# An antibody interface with a DUF4180 protein

The target is a DUF4180 domain-containing protein from Blastopirellula.

Target sequence: MDIRFEFELEEQLLVATTSGGWKSSQDSGLGFNKIREVAQRHQRERVLWLDDATGRPISVLQSHITGEAAADAFRGVAVVYVPRYEMTPQVRQRLDFLEAVAKNRGLRGQICLEEESARQWLRTLPCSYFALCDW

Starting antibody Fv: VH: QVQLVESGAEVKKPGSSVKVSCKASGGTFSDDAISWVRQAPGRGLEWMGRFIGRNGKTNYAQNFPGRVTITADKSTSTVYMELRSLTSDDTAVYYCARLEVFKATLVWGQGTMVTVSS VL: AIRMTQSPSTLSASVGDRVTITCRASQTIDDRLAWYQQKPGKAPKLLIYDASLLESGVPSRFSGSGSGTEFTLTISSLQPDDFATYYCQQGYYPMPFTFGQGTRLEIK

Here is the predicted structure of the unmutated complex.
């Protein structure tokens, strides 16, 4: 795997930053599971994923498989993905399809182009989504 | 897997206090949330309160107004529950339980029997 | 707080029977419901979370269904080890978690 992970713990949030290169759809699944494992260990139900890594173009079939894997891995987690790499219209179209597949499978998540927008979306989620809702 | 080990059974007089401990065995709990749930003999389960390791906050059920204090010692991975002004209605098994946040479920300790009698 | 009501309070059944226990929430909890089994002198043991997901190591004769306000736990073919008290727990509303009053499953 040629993906590097950096994690920062905020009070309610895990910030994950990935760099390097996404080489295959198998790398995506291992990445999801790594981020989930860290979130679980530190009881963070919210994940901000900042992706600086480069990727290969993925097929429609691979987008479907990847979307399902994301939904399964992040069950119980609200996640926002922020691609920080330069994006072609084709890559954007594949990400949009992946997002739709994941949401249809129950993922509480979104793709945002900017970190502050992602943080804002996570802040607007109902408290009832979270076991550790502060009351 | 991390296990929760509670302190031993106690017999108390009405009007006194009890302090039950709950130690995480085999690991750390620096970010864990620990709840206290009691069960009177032949009765159901009653959530009392929790300690959130992530931020040090506590929350209490409204059914125990001013009688419960939950504290923690992170250096020993131990959470304490103190119940004051005991009556015979407080005779119960007191469980500590770790929150499994993604499932919204509890992983239970073995329980501590507290008997309140004159 | 969200009130959880189980029925029946006591259920008598024989080995091999199919049994169903119900749990009703005072408001919607989506699918955030857990089922626990408790035997005398022991702590509750998780059977099912998120209404229908079986905990690792739990026999497949246990199943759960429901969403919103009504939920069921089913044991498809009762075994001797299944005679116990069963509790539902909501995990939807911000704490505190609340529990049903329990269903005691007895041998007939």
């Amino acid at each position: 795997m040629d993906i590097r992970f950096e994690f920062e713990l905020e009070e309610q949030l895990l910030v994950a930053t990935t760099s390097g290169g996404w080489k295959s759809s198998q790398d995506s699944g291992l990445g999801f599971n790594k981020i989930r494992e860290v979130a679980q260990r530190h009881q963070r139900e919210r994940v901000l994923w900042l992706d600086d890594a480069t990727g290969r173009p993925i097929s429609v079939l691979q987008s479907h498989i990847t979307g399902e894997a994301a939904a399964d891995a992040f069950r119980g987690v609200a996640v926002v993905y922020v691609p920080r790499y330069e994006m072609t219209p084709q890559v954007r179209q594949r990400l949009d399809f992946l997002e739709a597949v994941a949401k249809n499978r129950g993922l509480r998540g979104q793709i945002c182009l900017e970190e502050e927008s992602a943080r804002q979306w996570l802040r607007t989620l109902p408290c009832s989504y979270f076991a550790l809702c502060d009351w | 897997q991390v296990q929760l080990v509670e302190s031993g059974a106690e017999v108390k007089k009405p009007g006194s206090s009890v302090k039950v401990s709950c130690k995480a065995s085999g690991g750390t709990f620096s970010d864990d949330a620990i709840s206290w749930v009691r069960q009177a003999p032949g009765r159901g389960l009653e959530w009392m309160g929790r300690f959130i390791g992530r931020n040090g906050k506590t929350n209490y059920a409204q059914n125990f107004p001013g009688r419960v204090t939950i504290t923690a010692d992170k250096s020993t991975s131990t959470v304490y529950m103190e119940l004051r002004s005991l009556t015979s209605d407080d005779t119960a098994v007191y469980y500590c339980a770790r929150l499994e946040v993604f499932k919204a479920t509890l992983v239970w300790g073995q329980g501590t029997m507290v008997t309140v009698s004159s | 707080a969200i009130r959880m009501t189980q029925s029946p309070s006591t259920l008598s059944a024989s080995v091999g029977d199919r049994v169903t226990i119900t749990c009703r929430a005072s408001q919607t909890i989506d699918d955030r419901l857990a089922w626990y089994q408790q035997k005398p002198g022991k702590a509750p043991k998780l059977l099912i979370y998120d209404a229908s997901l079986l905990e690792s190591g739990v026999p497949s004769r246990f199943s759960g269904s429901g969403s919103g306000t009504e939920f069921t736990l089913t044991i498809s073919s009762l075994q001797p080890d299944d005679f116990a008290t069963y509790y539902c727990q909501q995990g939807y509303y911000p704490m505190p978690f609340t529990f049903g009053q329990g269903t005691r499953l007895e041998i007939k």

All structures here are computed predictions, and each outcome is calculated from the modelled interface rather than measured.

## The heavy-chain loops and CDR-L3

The first mutant carries H:A33L, and computed binding goes down. (H: and L: mark the heavy and light chains, target residues have no prefix, and each chain is numbered sequentially.) In CDR-H1, H:Ala33 only grazes the target's Leu132. Leucine may be too bulky here, but the mutant cannot be placed reliably on the target. The starting design remains the incumbent, the best so far.

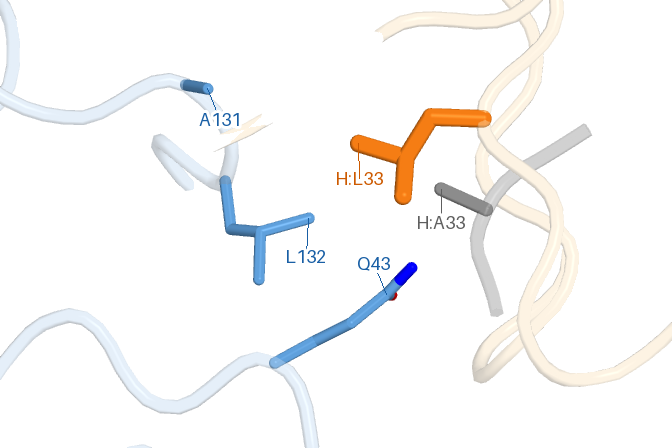
H:A33L near Gln43, Ala131 and Leu132, with the old side chain gray, the new one orange and target residues blue. Throughout, dashed lines are the polar contacts of just the one model drawn; the discussion ignores those that don't recur across predictions.

With H:V101K, computed binding falls sharply. H:Val101, in CDR-H3, rests against Gln43, Glu45 and Leu132. Lysine could in principle pair with Glu45, but no dependable pose emerges. The site may prefer a compact side chain, and valine stays.

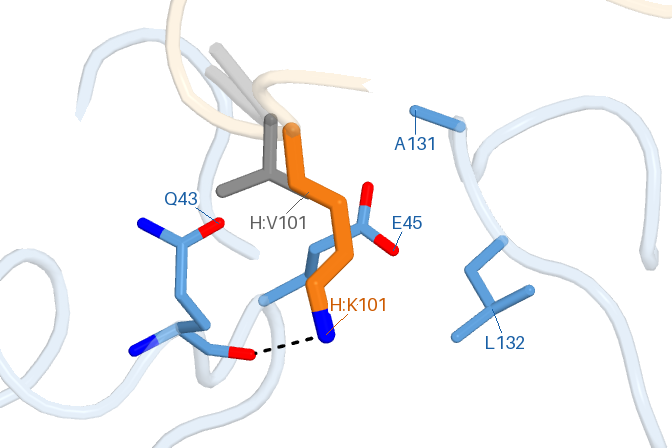
H:V101K with Gln43, Glu45, Ala131 and Leu132.

H:A104V, further along CDR-H3, also sends computed binding far down. H:Ala104 has no lasting contact with the target and the mutant's placement is uncertain, so contacts do not explain the loss.

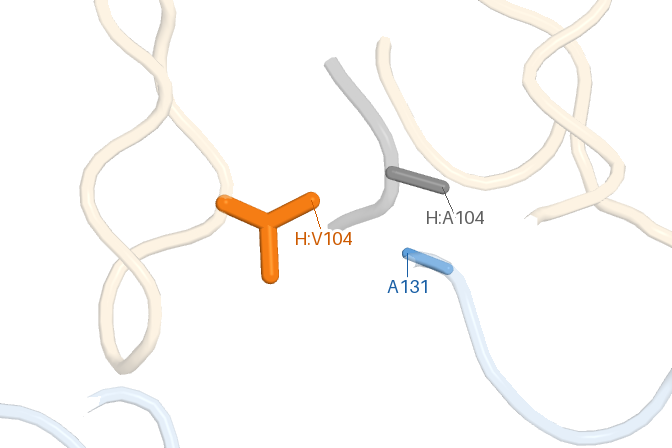
H:A104V overlaid on the earlier design's pose, beside Ala131.

The edit L:M95P brings a steep drop in computed binding. L:Met95, in CDR-L3, lies against Trp135, whereas the proline mutant has no trustworthy pose. Proline is shorter and constrains the backbone, so it may lose the tryptophan contact, distort the loop, or both.

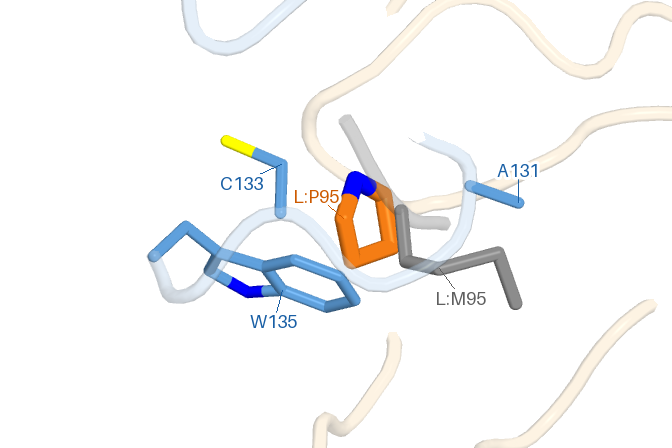
L:M95P superimposed on the earlier design's pose, with Ala131, Cys133 and Trp135.

For H:A33K, computed binding goes down a long way. Alanine's light touch on Leu132 again gives way to an unresolved pose. Crowding would account for both leucine and lysine, and a charge beside a nonpolar residue may add to the cost. The incumbent is unchanged.

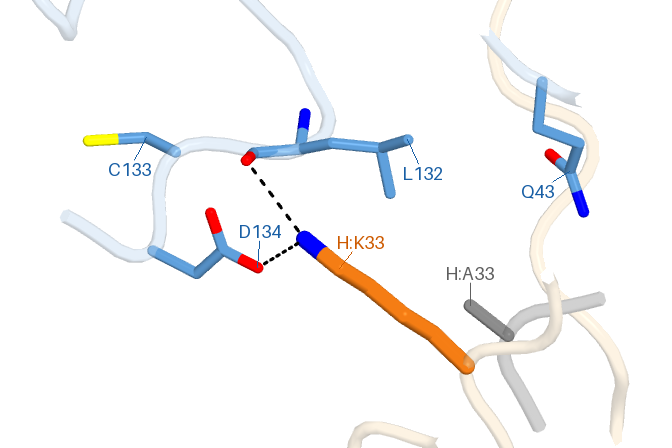
H:A33K among Gln43, Leu132, Cys133 and Asp134.

With H:R50I in CDR-H2, computed binding goes up, and this mutant becomes the incumbent. H:Arg50 hydrogen-bonds to the backbone of Ala131 and Cys133, while isoleucine merely brushes Leu132. H:Ala33 now packs against Leu132, and H:Arg54 gains a hydrogen bond to Gln12, though it also nears the like-charged Arg46. The salt bridge from H:Lys57 to Asp134 disappears. Removing a long, charged side chain may let Leu132 settle into more nonpolar surroundings, outweighing the lost polar bonds.

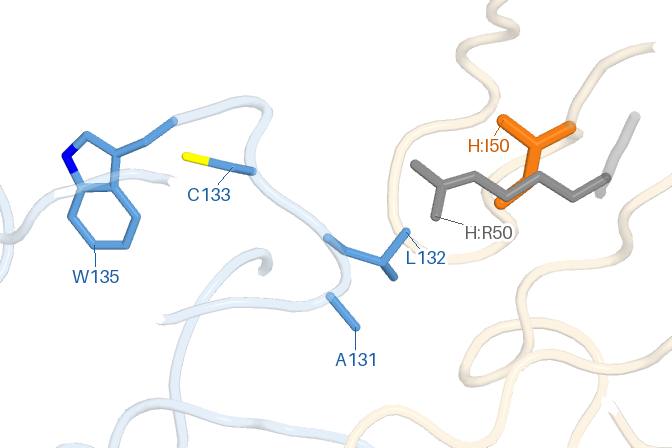
H:R50I with Ala131, Leu132, Cys133 and Trp135.

## Along the target helix

H:D32Q raises computed binding again and is carried forward. In CDR-H1, H:Asp32 skims Gln43; glutamine also just reaches the helix at Arg41. Gln43 gains a hydrogen bond from H:Glu100 and loses one with the backbone of H:Leu99, while L:Leu53 meets Arg75 and L:Tyr93 meets Cys127. Since glutamine's own contacts are faint, the benefit may be indirect.

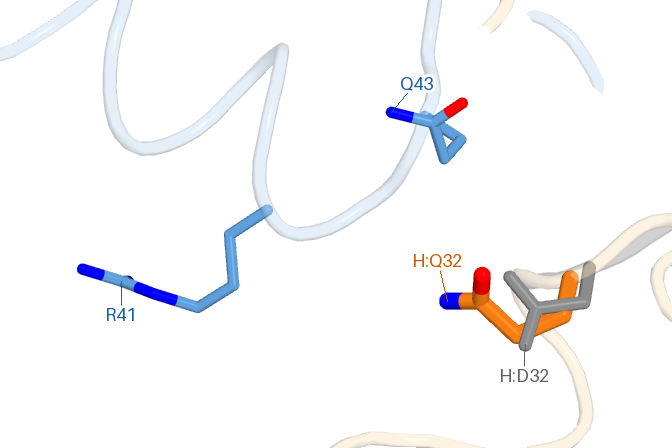
H:D32Q beside Arg41 and Gln43.

The next mutant adds H:F102M, and computed binding goes up, making it the incumbent. H:Phe102, in CDR-H3, sits against Arg36, Ala39 and Gln40 of the helix and against Val77. Methionine keeps these partners and adds Gly76, although packing is lost between H:Val101 and Ala131 and between L:Tyr93 and Cys127. A flexible nonpolar chain may follow this surface better than a rigid ring.

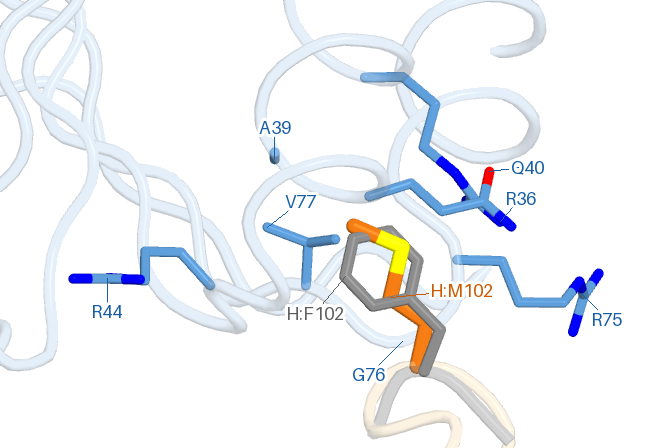
H:F102M with Arg36, Ala39, Gln40, Gly76 and Val77.

## Around Ala131 and Leu132

L:P94Q leaves computed binding about level and is not kept. In CDR-L3, L:Pro94 scarcely reaches Ala131, whereas glutamine packs against Ala131 and Leu132. However, H:Ala33 loses its packing with Leu132, and H:Lys57 its hydrogen bond to the Trp135 backbone. The gains and losses plausibly cancel.

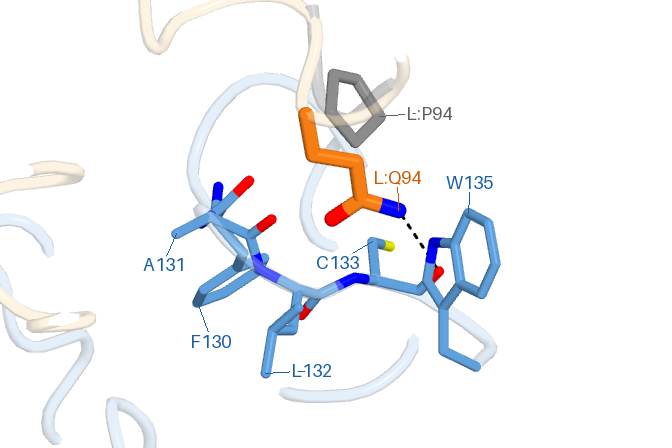
L:P94Q near Phe130, Ala131, Leu132, Cys133 and Trp135.

Under H:A33I, computed binding drops steeply, and alanine stays. Both residues pack against Leu132, but their neighbours' contacts differ. The mutant loses H:Arg54 packing with Leu132, H:Leu99 packing with Ala131, and the H:Lys57 bond to Trp135. H:Asn55 gains a hydrogen bond to Glu11 and H:Asn59 meets Trp135, while H:Arg54 approaches the positive Arg44. As with leucine and lysine, added bulk seems to disturb the fit.

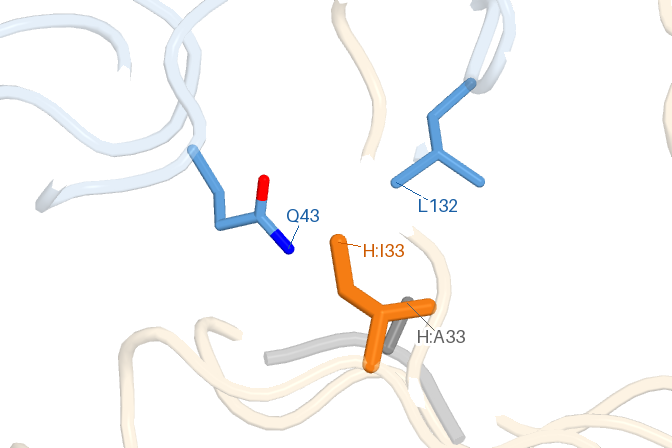
H:A33I beside Gln43 and Leu132.

L:F97V makes little difference to computed binding, so the incumbent stands. In CDR-L3, L:Phe97 has a glancing contact with Ala131 that valine does not maintain. L:Tyr93 regains Cys127, while H:Ala33 and H:Leu99 lose packing with Leu132 and Ala131 respectively, and the H:Lys57 bond goes. The ring appears to contribute little overall.

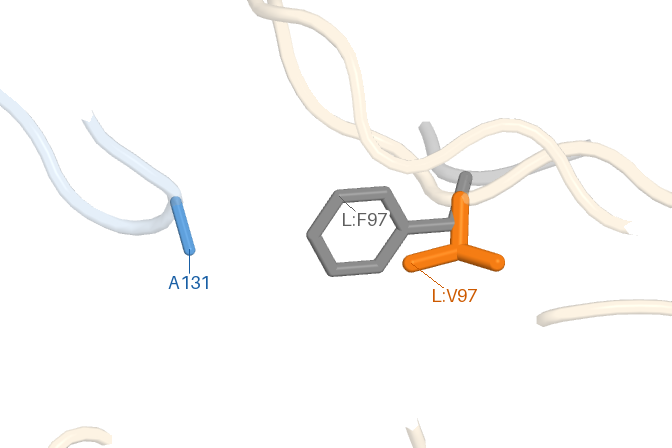
L:F97V next to Ala131.

## Beside His42 and Ser128

With H:T28H in CDR-H1, computed binding holds roughly steady, and the edit is set aside. H:Thr28 grazes His42; the larger histidine lies against both Arg41 and His42. Other gains include a hydrogen bond from H:Arg54 to the Leu132 backbone, but losing the H:Ala33 packing and the H:Lys57 bond may offset them.

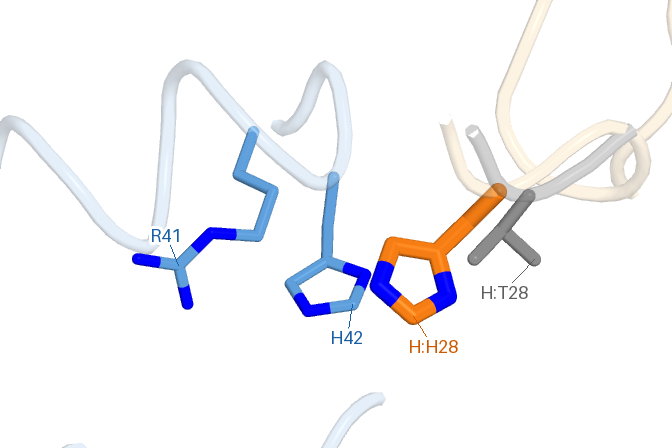
H:T28H with Arg41 and His42.

The L:Y92V mutant shows about the same computed binding as the incumbent and does not replace it. L:Tyr92, in CDR-L3, leans on Ser128, while valine only brushes Ser128 and Phe130. That packing therefore seems dispensable.

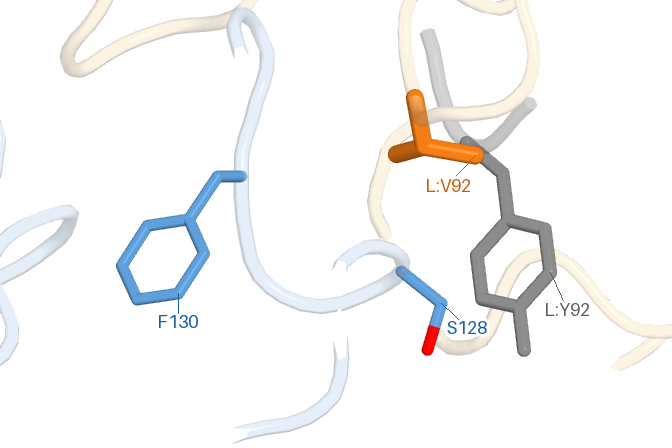
L:Y92V near Ser128 and Phe130.

## CDR-H3 at Gln43 and Glu45

H:V101H takes computed binding far down. Histidine retains valine's backbone hydrogen bond to Gln43 and its packing with Gln43, Glu45 and Leu132, and even adds a hydrogen bond to Glu45. Elsewhere, L:Phe97 closes on Ala131, but H:Ala33 and H:Arg54 lose their packing with Leu132. H:Arg54 also loses packing with Gln12 and nears Arg44. The larger, polar ring may win its new bond at the expense of the surrounding fit.

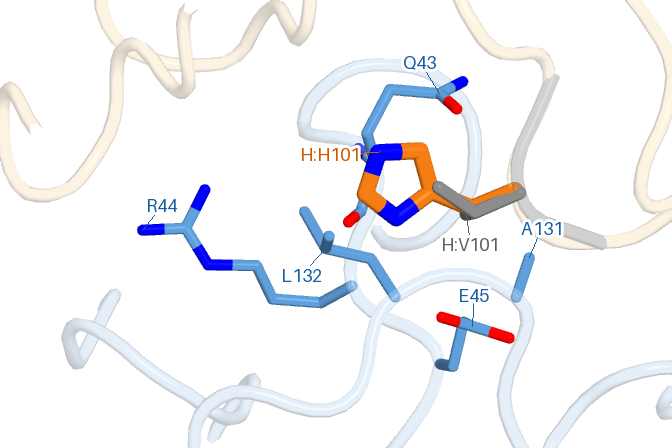
H:V101H among Gln43, Arg44, Glu45, Ala131 and Leu132.

With H:V101I, computed binding goes down. Isoleucine reproduces valine's contacts and H:Asn59 meets Trp135, but the H:Ala33 packing and H:Lys57 bond are lost. Neutral mutants share those losses, so they are an incomplete explanation. Together with lysine and histidine, the result suggests that even one extra carbon is unwelcome.

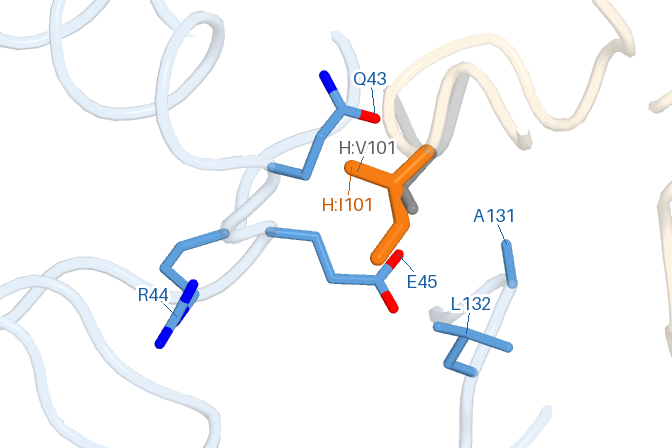
H:V101I with Gln43, Arg44, Glu45, Ala131 and Leu132.

## The whole interface

The best design combines H:R50I, H:D32Q and H:F102M. Its computed binding is far above that of the start, and its interface is predicted with confidence.

Final sequence: VH: QVQLVESGAEVKKPGSSVKVSCKASGGTFSDQAISWVRQAPGRGLEWMGIFIGRNGKTNYAQNFPGRVTITADKSTSTVYMELRSLTSDDTAVYYCARLEVMKATLVWGQGTMVTVSS VL: AIRMTQSPSTLSASVGDRVTITCRASQTIDDRLAWYQQKPGKAPKLLIYDASLLESGVPSRFSGSGSGTEFTLTISSLQPDDFATYYCQQGYYPMPFTFGQGTRLEIK

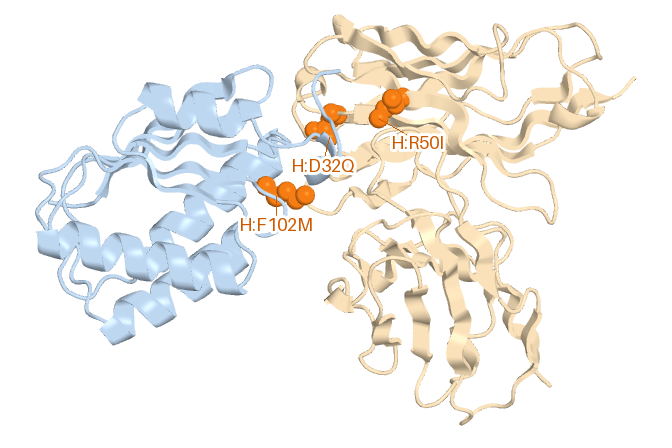
The final complex, with the target pale blue, the binder pale orange and side chains that differ from the start as orange spheres.

The predictions favor a largely nonpolar seat for the target's Ala131, Leu132 and Trp135, supplied by H:Ala33, H:Ile52, H:Leu99 and L:Met95, with isoleucine preferred to arginine at H:50. They favor compact valine at H:101, spanning Gln43, Glu45 and Leu132, and flexible methionine at H:102, between the helix and Gly76 and Val77. Polar contacts complete the modelled site: H:Asp31 engages His42 and Arg44, H:Glu100 bonds to Gln43, and nearby H:32 does better with glutamine than aspartate.

The predictions disfavor larger residues at H:33, H:101 and H:104, and proline at L:95. The edits tried at H:28, L:92, L:94 and L:97 matter little, so an added contact is worth pursuing only when the rest of the fit survives it.